The target is reduced coenzyme F420:NADP oxidoreductase.

Target sequence: MTGITIIGAGSMGRAIGTRAVAAGRRIQLLDRDPDKARSLAVQLGGDILTGAVGDAPDGDIVVLAVPFESAKAVVRSYGDALAGRTIVDISNPVDFATFDSLVVPPGTSAAEIIADLAPDSASVVKAFNTTFAETLTEGKVAGQPLDVFIAGDDAEAKRAVANLVEEMGLRPIDVGPLRRAQELEGFQFLMMTLQADPAKQDFNWNTGLKILTPI

Starting minibinder sequence: SAQALFKAKLAGLPNRRVYSIFKNQNFDIMAMMLAHRAEELFRKRFGLTEEEYEIIKRVVEEVQEEMRQ

This is the structural model for those sequences.
């Protein structure tokens, strides 16, 4: 049972779905609008089953490819159906009304809040939040594989996500415990402020993060 | 993709100032800002007239509608 459930058929659901097809994974794609999930699955090709949010998750890895508020609602609604699964939080909890802060208080993160809502036996992993959807779809930045930073408290769950990231043709970087999601969410917000600054035309939707090492 | 459609619609605009302001902007961020941010604050951030605001708002709505199909 190495299948993946992707919840959400928006821009990030498309991007993760694109990489998952490239990885050769069996995919369950769910959306609140099942016609949207079917339409996306046709466009992506590959081994994809579609359905609606509320259908039982089929994958051992469940990717919440939805905004933070929707991710909380999905986790509450599924409850024990998520028990024993790896839950991937990809969200950035940006206050879009002000575009000057995150909506989560200092000292926590969207990922940690989602972990508090999930069943105790589920393992929450933060991943894929530090990229724009078009960049993730391409899988490269400046001709090099995209870096995917992975935070979580369960070593086996992080390993499963890292293996998926490698199969997607990307470079996984384990950054430690789930509380590192605080830094990942803040760092991506910083990137978003650069991109959405009309005075900074050099930063576009394909801007990405990569750690360069001398070797 | 939504980003590619956004770029194409911007490139086709007769209003070249709106094109110039938004040509490098991320569609999803613009859509989220337009959905949650007061018009006057959005206009102030990007230096827009009322007419220019209505143009970019329409472009984003068109992309969203086409992506549903």
């Amino acid at each position: 049972m190495t299948g993946i459930t992707i919840i959400g058929a928006g821009s990030m659901g498309r991007a993760i779905g694109t990489r998952a097809v490239a990885a050769g994974r069996r995919i369950q794609l769910l959306d609140r609008d099942p016609d949207k999930a079917r339409s996306l699955a046709v466009q992506l090709g590959g081994d994809i089953l579609t359905g609606a949010v509320g259908d039982a998750p089929d994958g051992d890895i469940v990717v919440l490819a939805v905004p933070f508020e929707s991710a909380k609602a999905v986790v509450r609604s599924y409850g024990d159906a998520l028990a024993g699964r790896t839950i991937v939080d990809i969200s950035n909890p940006v206050d879009f009304a002000t575009f000057d802060s995150l909506v989560v208080p200092p000292g926590t993160s969207a990922a940690e809040i989602i972990a508090d809502l999930a069943p105790d036996s589920a393992s929450v992993v933060k991943a894929f939040n530090t990229t724009f959807a078009e960049t993730l779809t391409e899988g490269k930045v400046a001709g090099q594989p995209l870096d995917v930073f992975i935070a979580g408290d369960d070593a086996e769950a992080k390993r499963a996500v890292a293996n998926l990231v490698e199969e997607m043709g990307l470079r996984p970087i384990d950054v430690g415990p789930l509380r590192r999601a605080q830094e990942l969410e803040g760092f991506q917000f910083l990137m978003m402020t650069l991109q959405a600054d009309p005075a900074k035309q050099d930063f576009n939707w394909n801007t990405g993060l990569k750690i360069l090492t001398p070797i | 993709s939504a980003q590619a459609l956004f770029k194409a619609k911007l490139a086709g605009l007769p209003n070249r100032r709106v094109y110039s302001i938004f040509k490098n902007q991320n569609f999803d961020i613009m859509a989220m800002m337009l959905a949650h941010r007061a018009e006057e604050l959005f206009r102030k951030r990007f230096g827009l007239t009322e007419e220019e605001y209505e143009i970019i708002k329409r472009v984003v709505e068109e992309v969203q509608e086409e992506m549903r199909q």

All structures and binding changes described here were computed from predicted interfaces, and none was measured.

The first step changed K to F at position 23, in the binder's second helix. Binding-wise, the variant was predicted to be impaired. K23 had only grazed the target's Q201 and W205, whereas the ring rested against Q201. Next door, binder N24 traded its hydrogen bond to the Q201 side chain for bonds to target F203 and W205, and binder Q25 lost its bond to the backbone of target Q195. The added packing apparently did not pay for disturbing this loop.

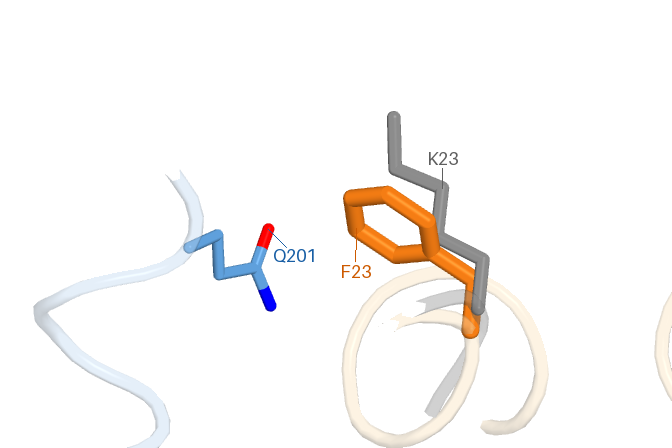
The K to F substitution at position 23 beside target Q201, with the old side chain in gray, the new one in orange and target residues in blue. The close-ups each come from a single predicted structure, whose polar contacts are dashed; some don't hold up in repeat predictions, and the text doesn't count them.

It was through Q to V at position 3 that the binder was next modified, and its predicted affinity fell. From the first helix, Q3 had lain against the target's W205; valine met target E134 instead. A short hydrocarbon side chain is a poor partner for a carboxylate, and the lost tryptophan contact may also have mattered.

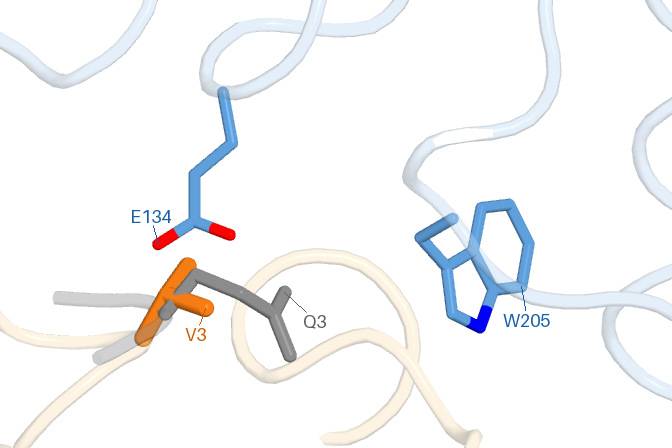
Q to V at position 3, with target E134 and W205.

With K to V at position 7 and M to Q at position 32, the complex seemed more tightly bound in the model. Both positions kept their partners: residue 7, in the first helix, lay on target W205, and residue 32, in the third, on target F96. Valine offers a compact, uncharged surface to a tryptophan, and glutamine can rest on a ring while leaving its amide in water. Either could have helped, but the contacts did not show which. This variant became the parent sequence.

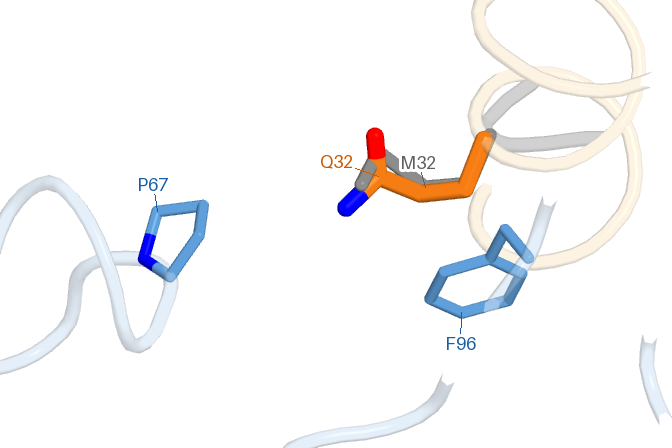
M to Q at position 32, with target P67 and F96.

The next step combined I to V at position 21 with Q to N at position 25. Binding was computed to be weaker. Residue 21, in the second helix, stayed at the fringe near target Q201. In the following loop, Q25 had hydrogen-bonded to the backbone of target Q195 and sat against A196, while the shorter asparagine only brushed them. Lost reach was a possible cause, though the valine's share could not be separated.

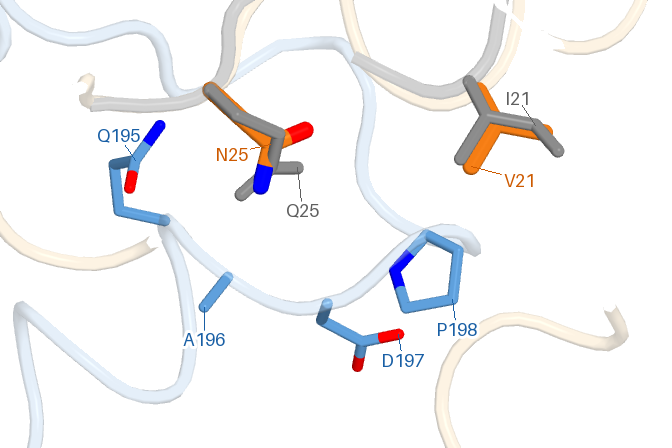
Q to N at position 25 and I to V at position 21, with target Q195, A196, D197 and P198.

The binder was then altered through M to L at position 33 and I to E at position 55, and its expected affinity dropped. Leucine kept methionine's contact with target F99 and added F96. However, binder I29 shifted from target F99 to F132, and binder R37 stopped packing against target A97, so the branched side chain may have crowded its neighbours. Position 55, in the fifth helix, made no lasting target contact in either form, but a charge there could have affected the fold.

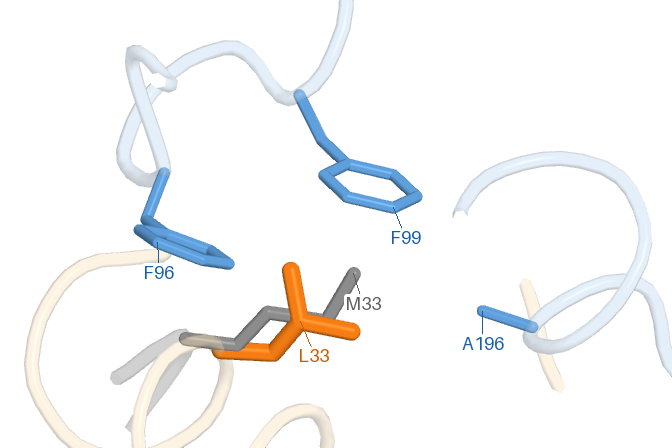
M to L at position 33, with target F96, F99 and A196.

With I to N at position 29 and M to S at position 33, the modelled complex seemed far more loosely bound. The variant could not be placed reliably, so its contacts were unknown. In the parent sequence, both third-helix residues had leaned on target F99, and I29 also on M192. Small polar side chains would cover that greasy surface poorly, a likely reason for the pair's result.

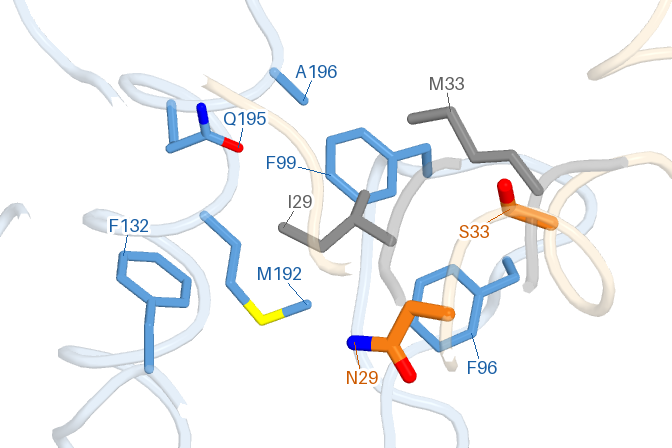
I to N at position 29 and M to S at position 33, laid onto the parent sequence's pose, with target F96, F99, F132, M192, Q195 and A196.

A to S at position 4 came together with R to K at position 45. Binding-wise, the variant was predicted to be essentially unchanged. Residue 4 remained only marginally in touch with target E134. R45, in the fourth helix, had lain on target F99 and hydrogen-bonded to the backbone of A196, and lysine barely reached either. Those arginine contacts therefore looked dispensable, unless the serine compensated. The parent sequence was retained.

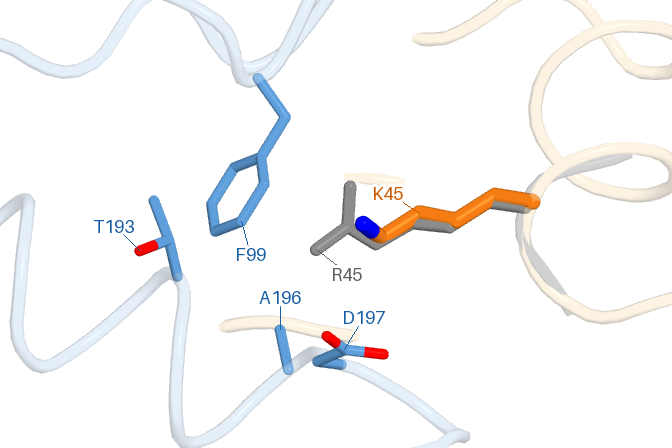
R to K at position 45, with target F99, T193, A196 and D197.

The next modification was through D to N at position 28 and H to F at position 36, and predicted affinity fell sharply. No trustworthy placement emerged for this variant. In the parent's third helix, D28 had hydrogen-bonded to target S11 and H36 had rested on target F96. A neutral amide is a weaker acceptor than a carboxylate, and phenylalanine is bulkier than histidine and lacks its polar nitrogens; either difference might have been responsible.

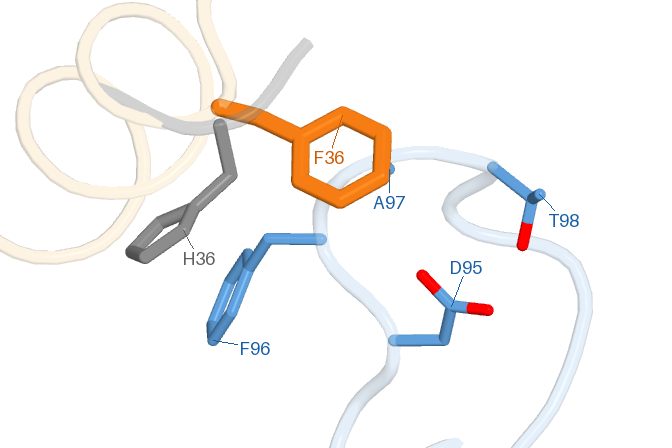
H to F at position 36, laid onto the parent sequence's pose, with target D95, F96, A97 and T98.

With A to Q at position 2 and Q to F at position 25, the complex seemed much looser in the prediction. Q2 formed a hydrogen bond to target S11, which alanine had scarcely approached. F25 still lay on target A196, but its ring could not replace glutamine's bond to the Q195 backbone. Binder N24 also lost bonds to target Q195 and the Q201 backbone, and binder R45 its bond to target A196. The unravelling of this polar network probably outweighed the new bond.

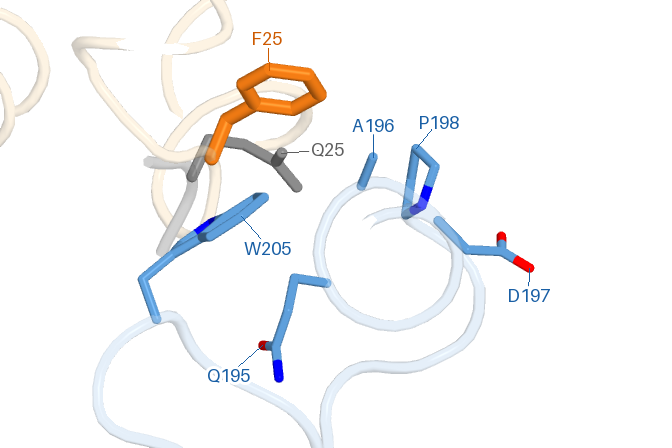
Q to F at position 25, with target Q195, A196, D197, P198 and W205.

Another step paired R to Y at position 37 with Q to E at position 69. Modelled binding was impaired. From the loop after the third helix, R37 had rested on target A97 and hydrogen-bonded to the backbone of A97 and T98. Tyrosine spread across target F96 through F99 and kept the T98 bond, while binder Q25 and R45 lost their bonds to the target backbone. The terminal residue 69 gave up a faint contact with target S39. Broader coverage brought no predicted benefit, and the contacts did not clearly say why.

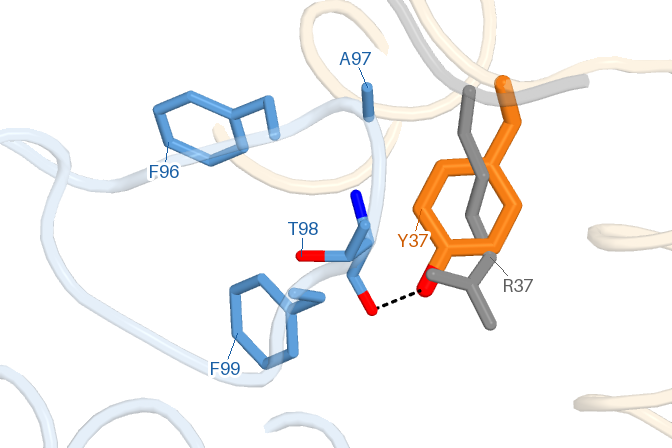
R to Y at position 37, with target F96, A97, T98 and F99.

It was through A to T at position 2 and H to I at position 36 that the binder changed next, and its computed affinity fell steeply. T2 had no persistent target contact. I36 touched target A97 as well as F96, but binder R37 lost its hold on A97, and binder Q25 its bond to target Q195. The β-branched isoleucine may have displaced the neighbouring arginine, although the threonine's effect was not tested separately.

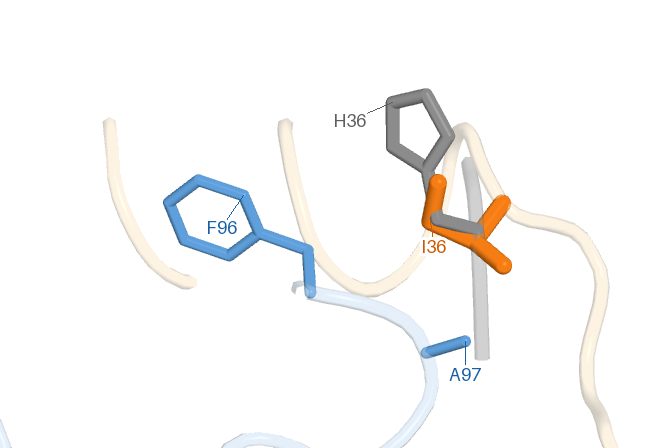
H to I at position 36, with target F96 and A97.

With R to M at position 37, the predicted complex seemed more tightly bound. Methionine kept the packing on target A97 and gave up arginine's hydrogen bonds to the backbone. Binder Q25 moved its bond from the backbone of target Q195 to that of A196, and binder R45 moved its own from target A196 to T98. A flexible, uncharged chain may suit this spot because it covers A97 without the cost of partly burying a charge or fitting a rigid ring. The substitution joined V7 and Q32 in the parent sequence.

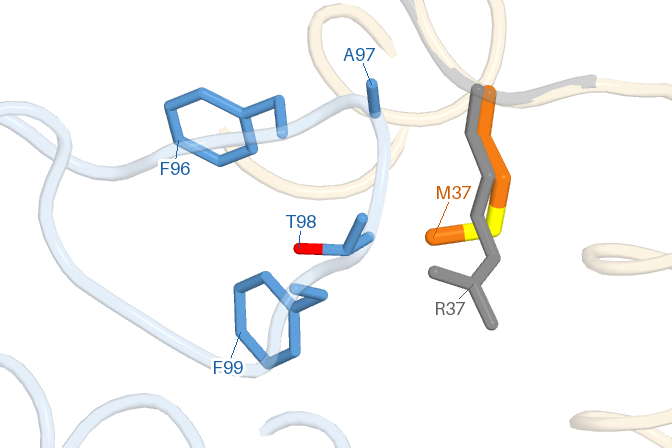
R to M at position 37, with target F96, A97, T98 and F99.

Q to N at position 25 was then tried with Q to E at position 32. Binding-wise, the variant was expected to be about the same. Asparagine again fell short of firm contact with target A196, while glutamate lay on target F96 as glutamine had. Binder N24 lost its backbone bond to target Q195, and binder K23 gained a bond to target Q201. Shortening residue 25 was thus tolerable in this setting, perhaps through compensation. The parent sequence stayed as it was.

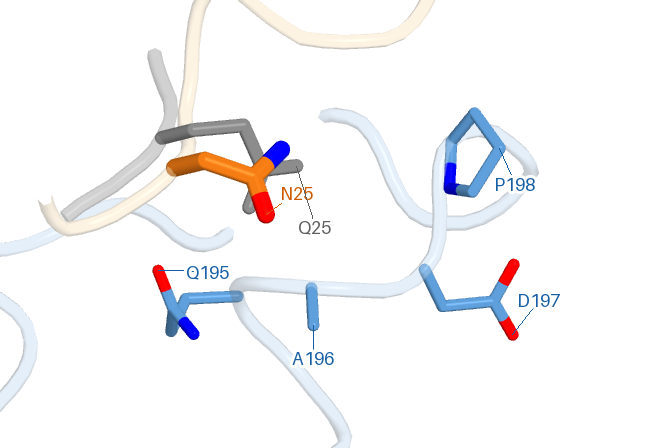
Q to N at position 25, with target Q195, A196, D197 and P198.

The binder was next modified through Q to E at position 25 alone, and its predicted affinity dropped markedly. Glutamine's amide had donated a hydrogen bond to the backbone of target A196. Glutamate, which cannot donate, bonded to target W205 instead. Binder Q3 and V7 both came off that tryptophan, and binder N24 switched its backbone bond from target Q195 to W205. Together with the asparagine and phenylalanine variants, this suggested that the position preferred a neutral amide.

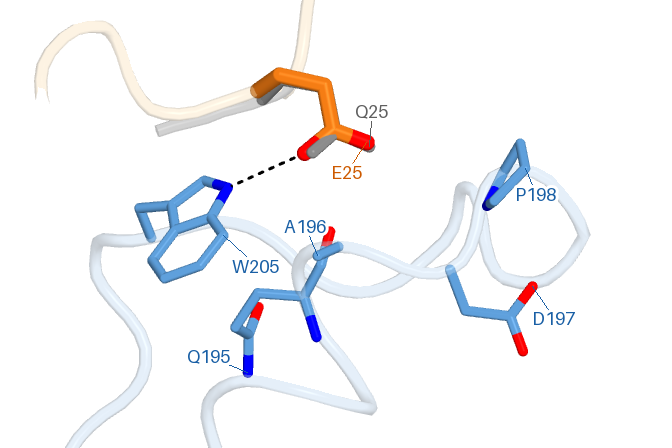
Q to E at position 25, with target Q195, A196, D197, P198 and W205.

With I to F at position 29, the complex seemed more loosely bound in the model. Isoleucine had nestled among target F99, F132 and M192; the ring kept F132 and M192 but exchanged F99 for F96. Binder H36 and M37 picked up contacts with target A97 and T98 respectively, yet binder N26 lost its backbone bond to target Q195. The larger side chain may have pushed the adjoining loop out of position.

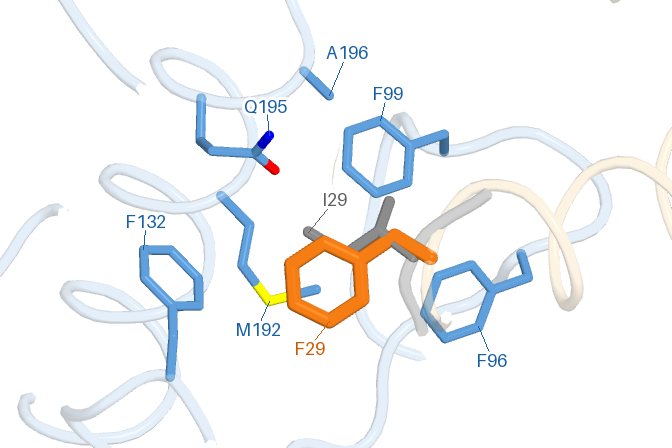
I to F at position 29, with target F96, F99, F132, M192, Q195 and A196.

A further step changed H to G at position 36. Binding was predicted to be impaired. Glycine left almost nothing against target F96, and although binder M37 gained contact with target T98, the distant binder N24 lost its links to target Q195, Q201 and N204. Lost ring packing and a more flexible helix end were both plausible causes. Since variants carrying phenylalanine or isoleucine here had also scored poorly in predicted binding, histidine's particular shape and polarity may have mattered.

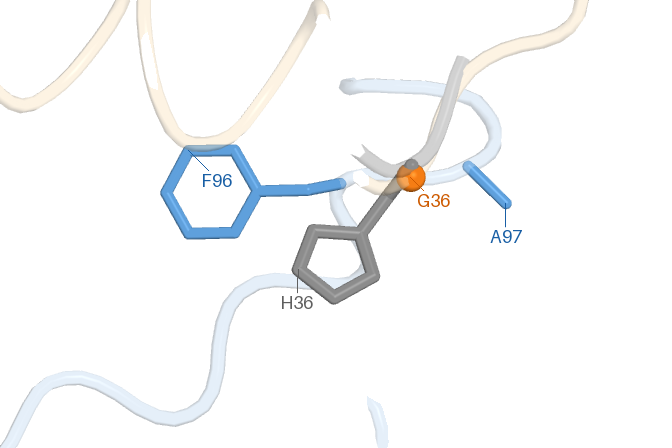
H to G at position 36, with target F96 and A97.

The best design overall carried K to V at position 7, M to Q at position 32 and R to M at position 37. It was predicted to bind far better than the starting sequence, with a confidently modelled interface.

Final sequence: SAQALFVAKLAGLPNRRVYSIFKNQNFDIMAQMLAHMAEELFRKRFGLTEEEYEIIKRVVEEVQEEMRQ

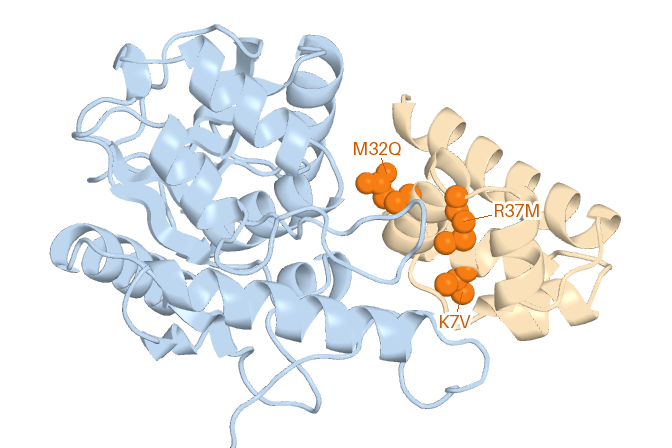
The whole final complex, with the target in pale blue, the binder in pale orange and the side chains that differ from the start as orange spheres.

The predictions favored close but uncrowded coverage of the target's hydrophobic patch at F96, F99, F132 and M192. On the binder, that meant isoleucine at 29, methionine at 33, histidine at 36 and a flexible, uncharged methionine at 37 against target A97, with polar side chains accepted at 32. They also favored an intact binder loop of N24, Q25 and N26, hydrogen-bonded around target Q195, A196 and Q201, with a neutral amide at 25. Binder Q3 and V7 covered target W205, and binder D28 bonded to target S11, though the values of V7 and D28 were never isolated. Position 45 appeared to accept lysine as well as arginine. The predictions disfavored glutamate at 25, glycine at 36, valine at 3, small polar residues at 29 and 33 together, and new aromatic rings at 23, 25, 29, 36 or 37, although the rings at 25, 36 and 37 were seen only alongside other substitutions.